The target is a precorrin-2 dehydrogenase/sirohydrochlorin ferrochelatase family protein from Sulfurihydrogenibium azorense.

Target sequence: MNPFPIILNIRDKKFLVIGGGKVATEKIKRLLIFTKNITILSPDLTSELKEIVDKEHLTYISQKYAPELISDYDIIIVAVNDIELQKKIYQYAKKITSYVTL

Starting minibinder: DEYDLLLAILYEDEDENGNPYWNLWYEYYKGADPYADPILLLSERLDIDPNTDPVATYDPDTNTISVYPEGSDTPAYTYDLDELYREAQ

Predicted structure:
Amino acid sequence: MNPFPIILNIRDKKFLVIGGGKVATEKIKRLLIFTKNITILSPDLTSELKEIVDKEHLTYISQKYAPELISDYDIIIVAVNDIELQKKIYQYAKKITSYVTL
Amino acid sequence: DEYDLLLAILYEDEDENGNPYWNLWYEYYKGADPYADPILLLSERLDIDPNTDPVATYDPDTNTISVYPEGSDTPAYTYDLDELYREAQ
Repeated sequence: MNPFPIILNIRDKKFLVIGGGKVATEKIKRLLIFTKNITILSPDLTSELKEIVDKEHLTYISQKYAPELISDYDIIIVAVNDIELQKKIYQYAKKITSYVTL
Repeated sequence: DEYDLLLAILYEDEDENGNPYWNLWYEYYKGADPYADPILLLSERLDIDPNTDPVATYDPDTNTISVYPEGSDTPAYTYDLDELYREAQ
């Protein structure tokens, strides 16, 4: 079976990562290969993620998720463990943006 | 059978002096496993004016990706995905 290609142009795209745990840390490490235009939304961060934020000068918003916080971003990465919160974020993000993922 | 996935990422990178350039990154996921490490097929700096907005398109009839300079009907780069996959084996 031939691979199915997905094409992404991510210059000038603003990424929002919702979550500050191990999952968020791994997603941010991979994302840093391609961009530093990354904002993290979480009440708290792991020690490793705090170090990455300081080293790479990433934007950190120390708050719980609220829907009005995601409207300024092009791509939303959901890295929370709470399934009900995950569903709320997906429902709202689909209404206001084209791109939300885990 | 599960579908394999090819991810093509067109992004801006910087050289050692902080000068921007366009880079094209191809990676391959076997069997749609979200936890498997991807296989890097190609990372290539493009000779395209970084102050412009190139467009990458996929042609399913030829299984190719083409990169067009801004406003051009002629691609600057065309990649045969079957060939890229074979070369990575």

Every structure and binding outcome here is predicted from a scored model of the interface, not measured.

## Step 1: W25→Y

What does W25→Y do in strand 2 of the starting binder, the first template? Predicted binding is weaker, so the template stays. Tryptophan rests against the target's helix residues I33 and F34. A smaller, more polar ring may cover them less well, but the variant has no reliable modeled pose to confirm this.

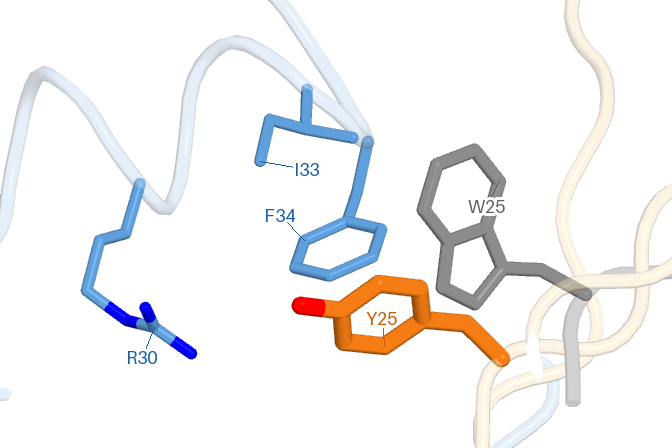
W25→Y near target R30, I33 and F34, with the old side chain gray, the new one orange and target residues blue. These views use one predicted model apiece and draw its polar contacts as dashes; the text goes by what most predictions agree on, which may be fewer bonds.

## Step 2: Y11→F

Does removing a hydroxyl from binder strand 1 with Y11→F matter? The score is about level, and Y11 stays. Either ring lies against target I10 and F34, suggesting that the hydroxyl adds little on this nonpolar patch.

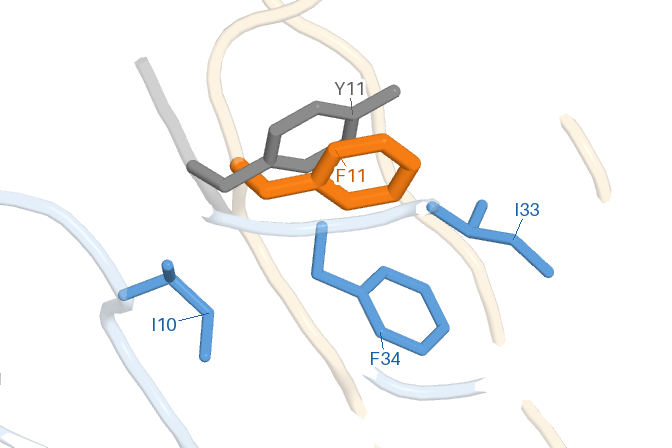
Y11→F beside target I10, I33 and F34.

## Step 3: T52→Y + D82→E

How does the binder fare with T52→Y + D82→E, in a loop and helix 1 respectively? Predicted binding is much stronger, and this becomes the template. Position 52 loses its backbone hydrogen bond to target R11 and now only grazes it. D82 hardly reaches target N2, whereas the longer E82 settles against target M1.

Binder Y3, D4 and Y28 also gain contacts with target M1 or N2, while some contacts elsewhere lapse. A closer hold on the target's N-terminus may explain the gain, but neither change can be credited alone.

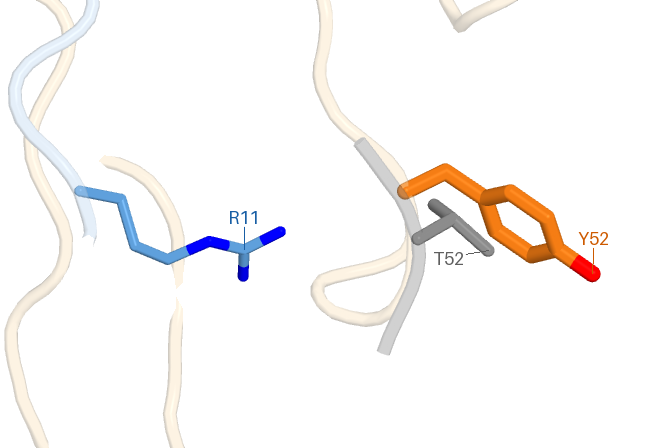
T52→Y beside target R11.

## Step 4: E27→L

What follows when E27→L removes a charge from binder strand 2? Predicted binding is essentially unchanged, so the template keeps E27. A salt bridge to target R30 gives way to nonpolar contact with target F34, and binder D37 pairs with the arginine instead. These exchanges may offset one another.

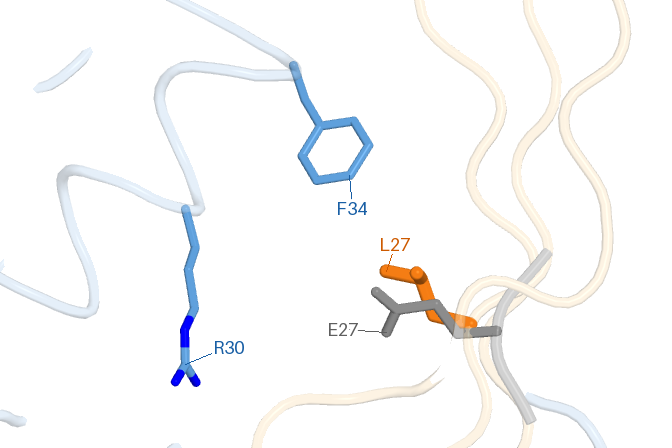
E27→L with target R30 and F34.

## Step 5: D4→S

What is the effect of D4→S, in the loop before binder strand 1? It is predicted to weaken binding and is dropped. D4 makes backbone hydrogen bonds with target N2 and F4, while serine keeps only the latter. Since these are main-chain bonds, the side chain may act indirectly, through the loop's shape.

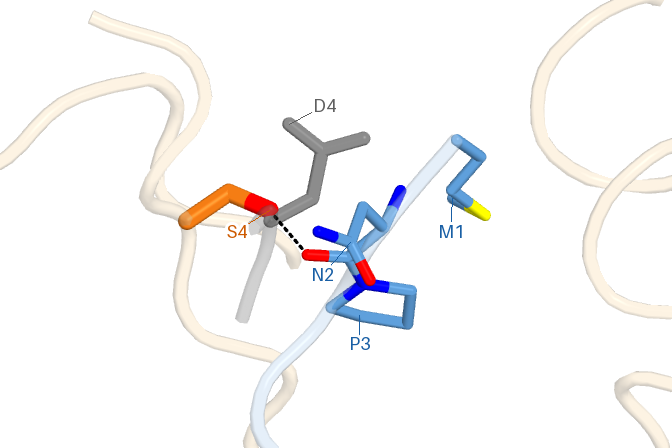
D4→S near target M1, N2 and P3.

## Step 6: N63→D

How does N63→D, adding a charge to binder strand 5, compare? It is superior by the score and joins the template. Asparagine only brushes target M1 and P3, and aspartate only M1, so direct contacts explain little. Elsewhere, binder L6 and Y28 gain contact with target P3, and binder Y29 regains a hydrogen bond to target R30, although contacts with target N2 are lost.

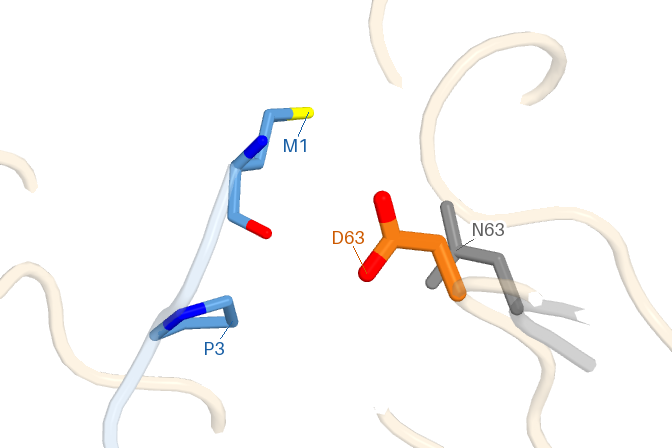
N63→D near target M1 and P3.

## Step 7: E87→R

Does reversing a charge in binder helix 1 with E87→R register? Predicted binding holds steady, and the change is not kept. Neither side chain has a lasting contact with the target, which plausibly makes the charge unimportant here.

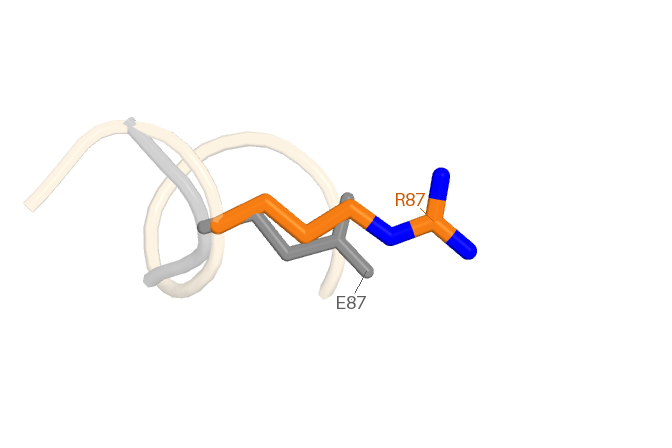
E87→R, with no target residue close enough to draw.

## Step 8: Y26→M

What happens when Y26→M replaces a ring with a flexible chain in binder strand 2? The change is predicted to strengthen binding and is carried forward. Neither residue steadily touches the target, so any explanation is indirect. Binder Y58 gains a hydrogen bond to the backbone of target N2, and binder D63 now leans on target M1, perhaps reflecting an adjustment of the binder's sheet.

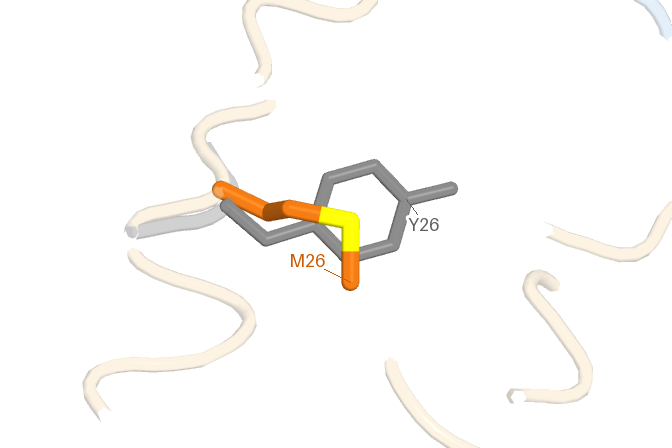
Y26→M, with no target residue near enough to show.

## Step 9: D63→E

What does D63→E, a longer acid in binder strand 5, bring? The score is much the same, and D63 remains. Both acids sit against target M1 and hydrogen-bond to its backbone. Glutamate also reaches the backbone of target N2, but binder Y58 loses its bond there, suggesting an even trade.

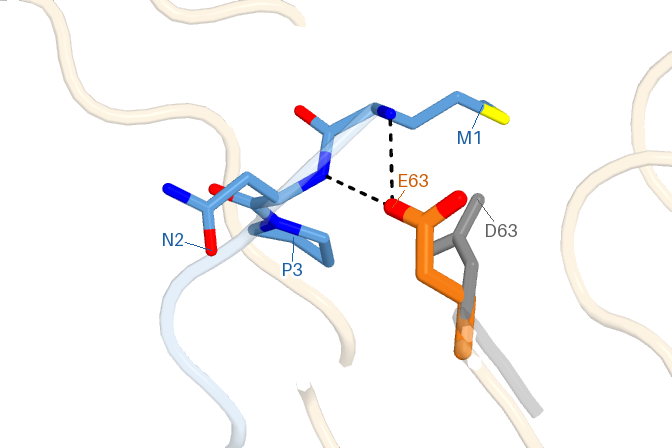
D63→E with target M1, N2 and P3.

## Step 10: N51→Y

How does a binder loop take the larger side chain of N51→Y? Predicted binding is comparable, leaving the template as it is. Both residues merely skim target R11, so the ring apparently finds no useful new surface.

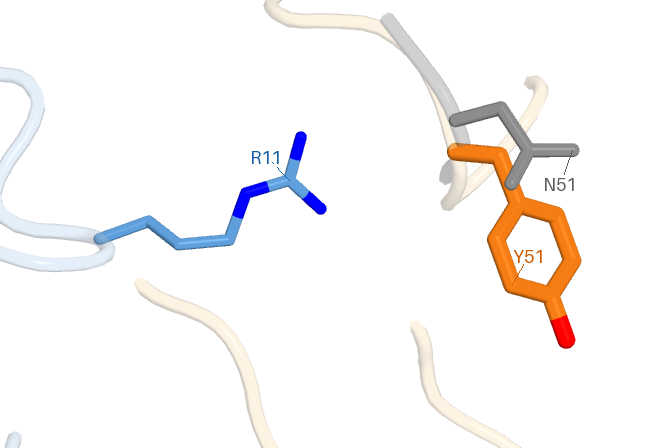
N51→Y near target R11.

## Step 11: E12→W

What comes of trading an acid for an aromatic with E12→W in binder strand 1? The variant is inferior by the score and is set aside. Tryptophan still lies along target R11 but cannot form glutamate's salt bridge, and binder D53 loses a hydrogen bond to target N9. Bulk seems a poor substitute for charge pairing here.

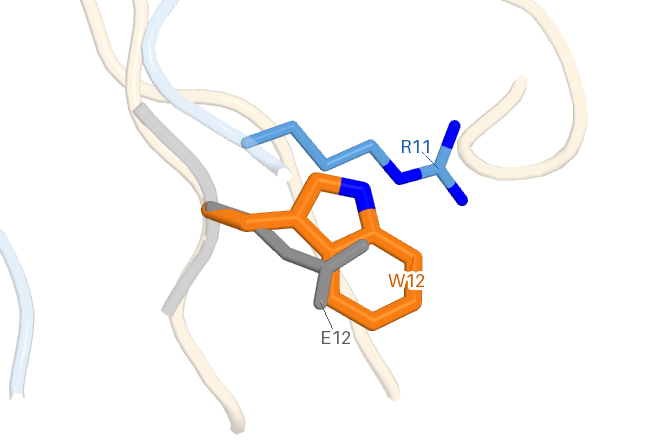
E12→W beside target R11.

## Step 12: L10→M + D53→E

How do L10→M + D53→E, in binder strand 1 and a loop, perform together? Predicted binding is weaker, and neither is kept. Methionine preserves leucine's backbone bonds to target L8 and I10 and its contact with target N9. E53, however, loses aspartate's hydrogen bond to N9 and salt bridge to target R11. The longer acid may fit poorly despite its matching charge, though the pair does not isolate that effect.

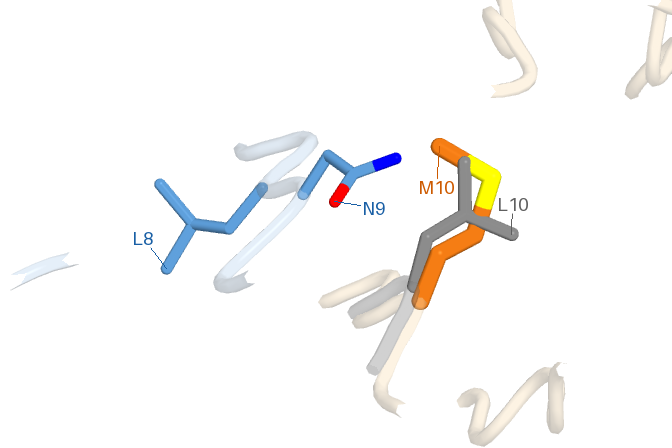
L10→M beside target L8 and N9.

## Step 13: Y29→F

What is the result of Y29→F in binder strand 2? The score scarcely moves, so Y29 stays. Without the hydroxyl, the hydrogen bond to target R30 disappears and the ring makes only glancing contact. That bond appears to contribute little, perhaps because water can replace it.

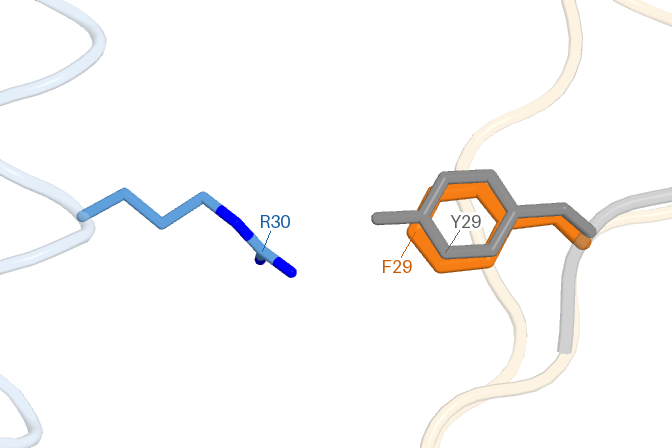
Y29→F near target R30.

## Step 14: L6→I

Does shifting a side-chain branch with L6→I affect binder strand 1? Predicted binding is about equal, and the template retains leucine. Both isomers touch target P3 and make backbone bonds with target F4 and I6, so either seems to suit the strand pairing.

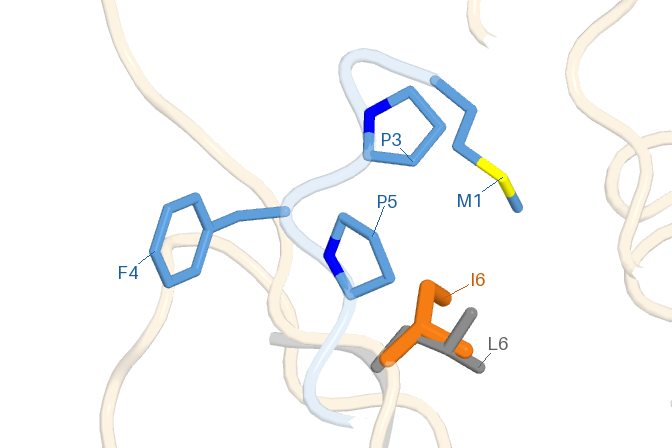
L6→I with target M1, P3, F4 and P5.

## Step 15: L6→Y + Y11→W

What if L6→Y + Y11→W enlarges two side chains on binder strand 1? Predicted binding is much weaker, and the pair is discarded. Both positions keep their contacts, with Y6 adding target M1 and W11 adding target I33. Yet binder Y28 loses target M1 and P3, and binder D4 also loses P3. The larger rings may crowd out their neighbors, but the cost cannot be assigned to either alone.

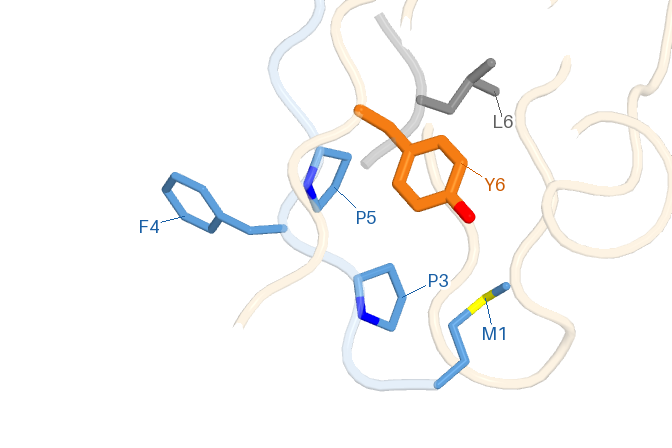
L6→Y with target M1, P3, F4 and P5.

## Step 16: Y28→W

How does the broader ring of Y28→W do in binder strand 2? It roughly ties with the template by the score and is not adopted. Either aromatic covers target M1 and P3, and the contacts gained and lost elsewhere seem to balance.

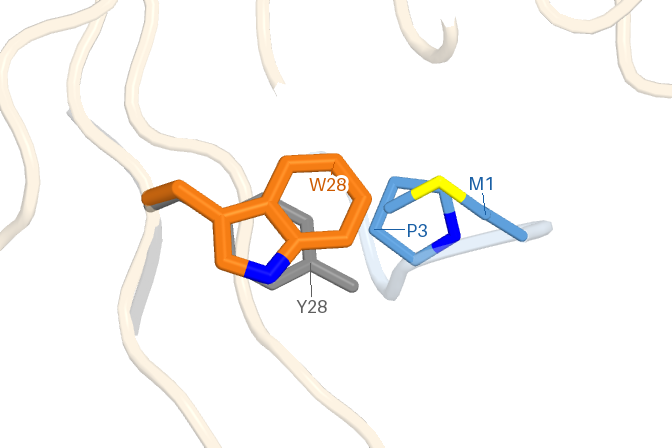
Y28→W beside target M1 and P3.

## Step 17: L6→M + D53→Y

Where does L6→M + D53→Y, in strand 1 and a loop, leave the binder? The pair is predicted to weaken binding, so the template stands. M6 keeps leucine's contacts and adds target P5. Y53 hydrogen-bonds to target N9 and lies against both N9 and R11, but the salt bridge to R11 is gone. Losing that bridge could explain both this result and step 12, although position 53 never changes alone.

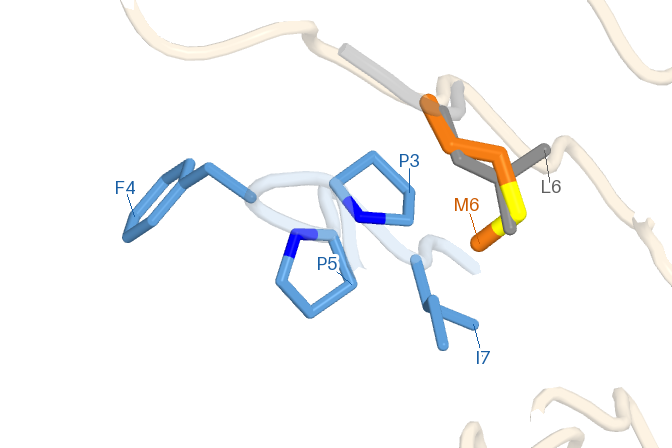
L6→M with target P3, F4, P5 and I7.

## The resulting design

The best design carries Y26→M + T52→Y + N63→D + D82→E. Its predicted binding is much stronger than the starting binder's, and its interface is modeled with confidence.

Final sequence: DEYDLLLAILYEDEDENGNPYWNLWMEYYKGADPYADPILLLSERLDIDPNYDPVATYDPDTDTISVYPEGSDTPAYTYDLEELYREAQ

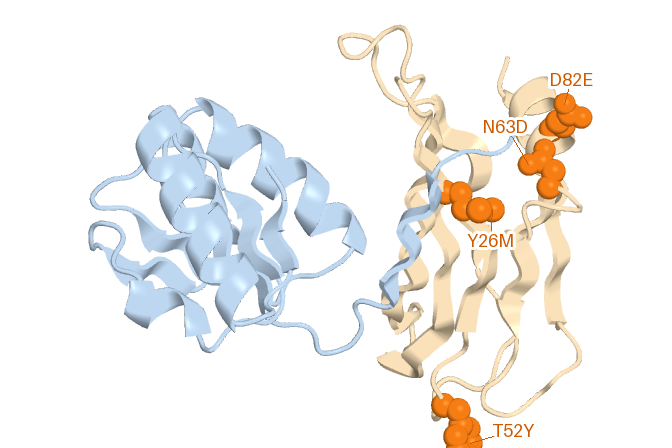
The final complex, with the target pale blue, the binder pale orange and side chains that differ from the start as orange spheres.

## What this target wants

The predictions favor a binder strand whose backbone, at positions 4, 6, 8 and 10, pairs with target F4, I6, L8 and I10. Leucine or isoleucine suits binder position 6, and aspartate is preferred to serine at 4. Alongside, binder I9, Y11 and W25 cover the nonpolar patch of target I10, I33 and F34. Phenylalanine serves equally at 11, while tryptophan is favored over tyrosine at 25.

Around target R11, the models favor acids that form salt bridges, namely binder E12 and probably D53. At target M1 and P3, they favor an aromatic at binder position 28 and either acid at 63, with binder Y58, L81, E82 and Y85 completing the surface. Methionine is favored at binder position 26 despite having no steady target contact, whereas the individual bonds from binder E27 and Y29 to target R30 appear dispensable.

The predictions argue against giving up the salt bridges to target R11, or enlarging binder positions 6 and 11 together, even when the replacements touch more of the target.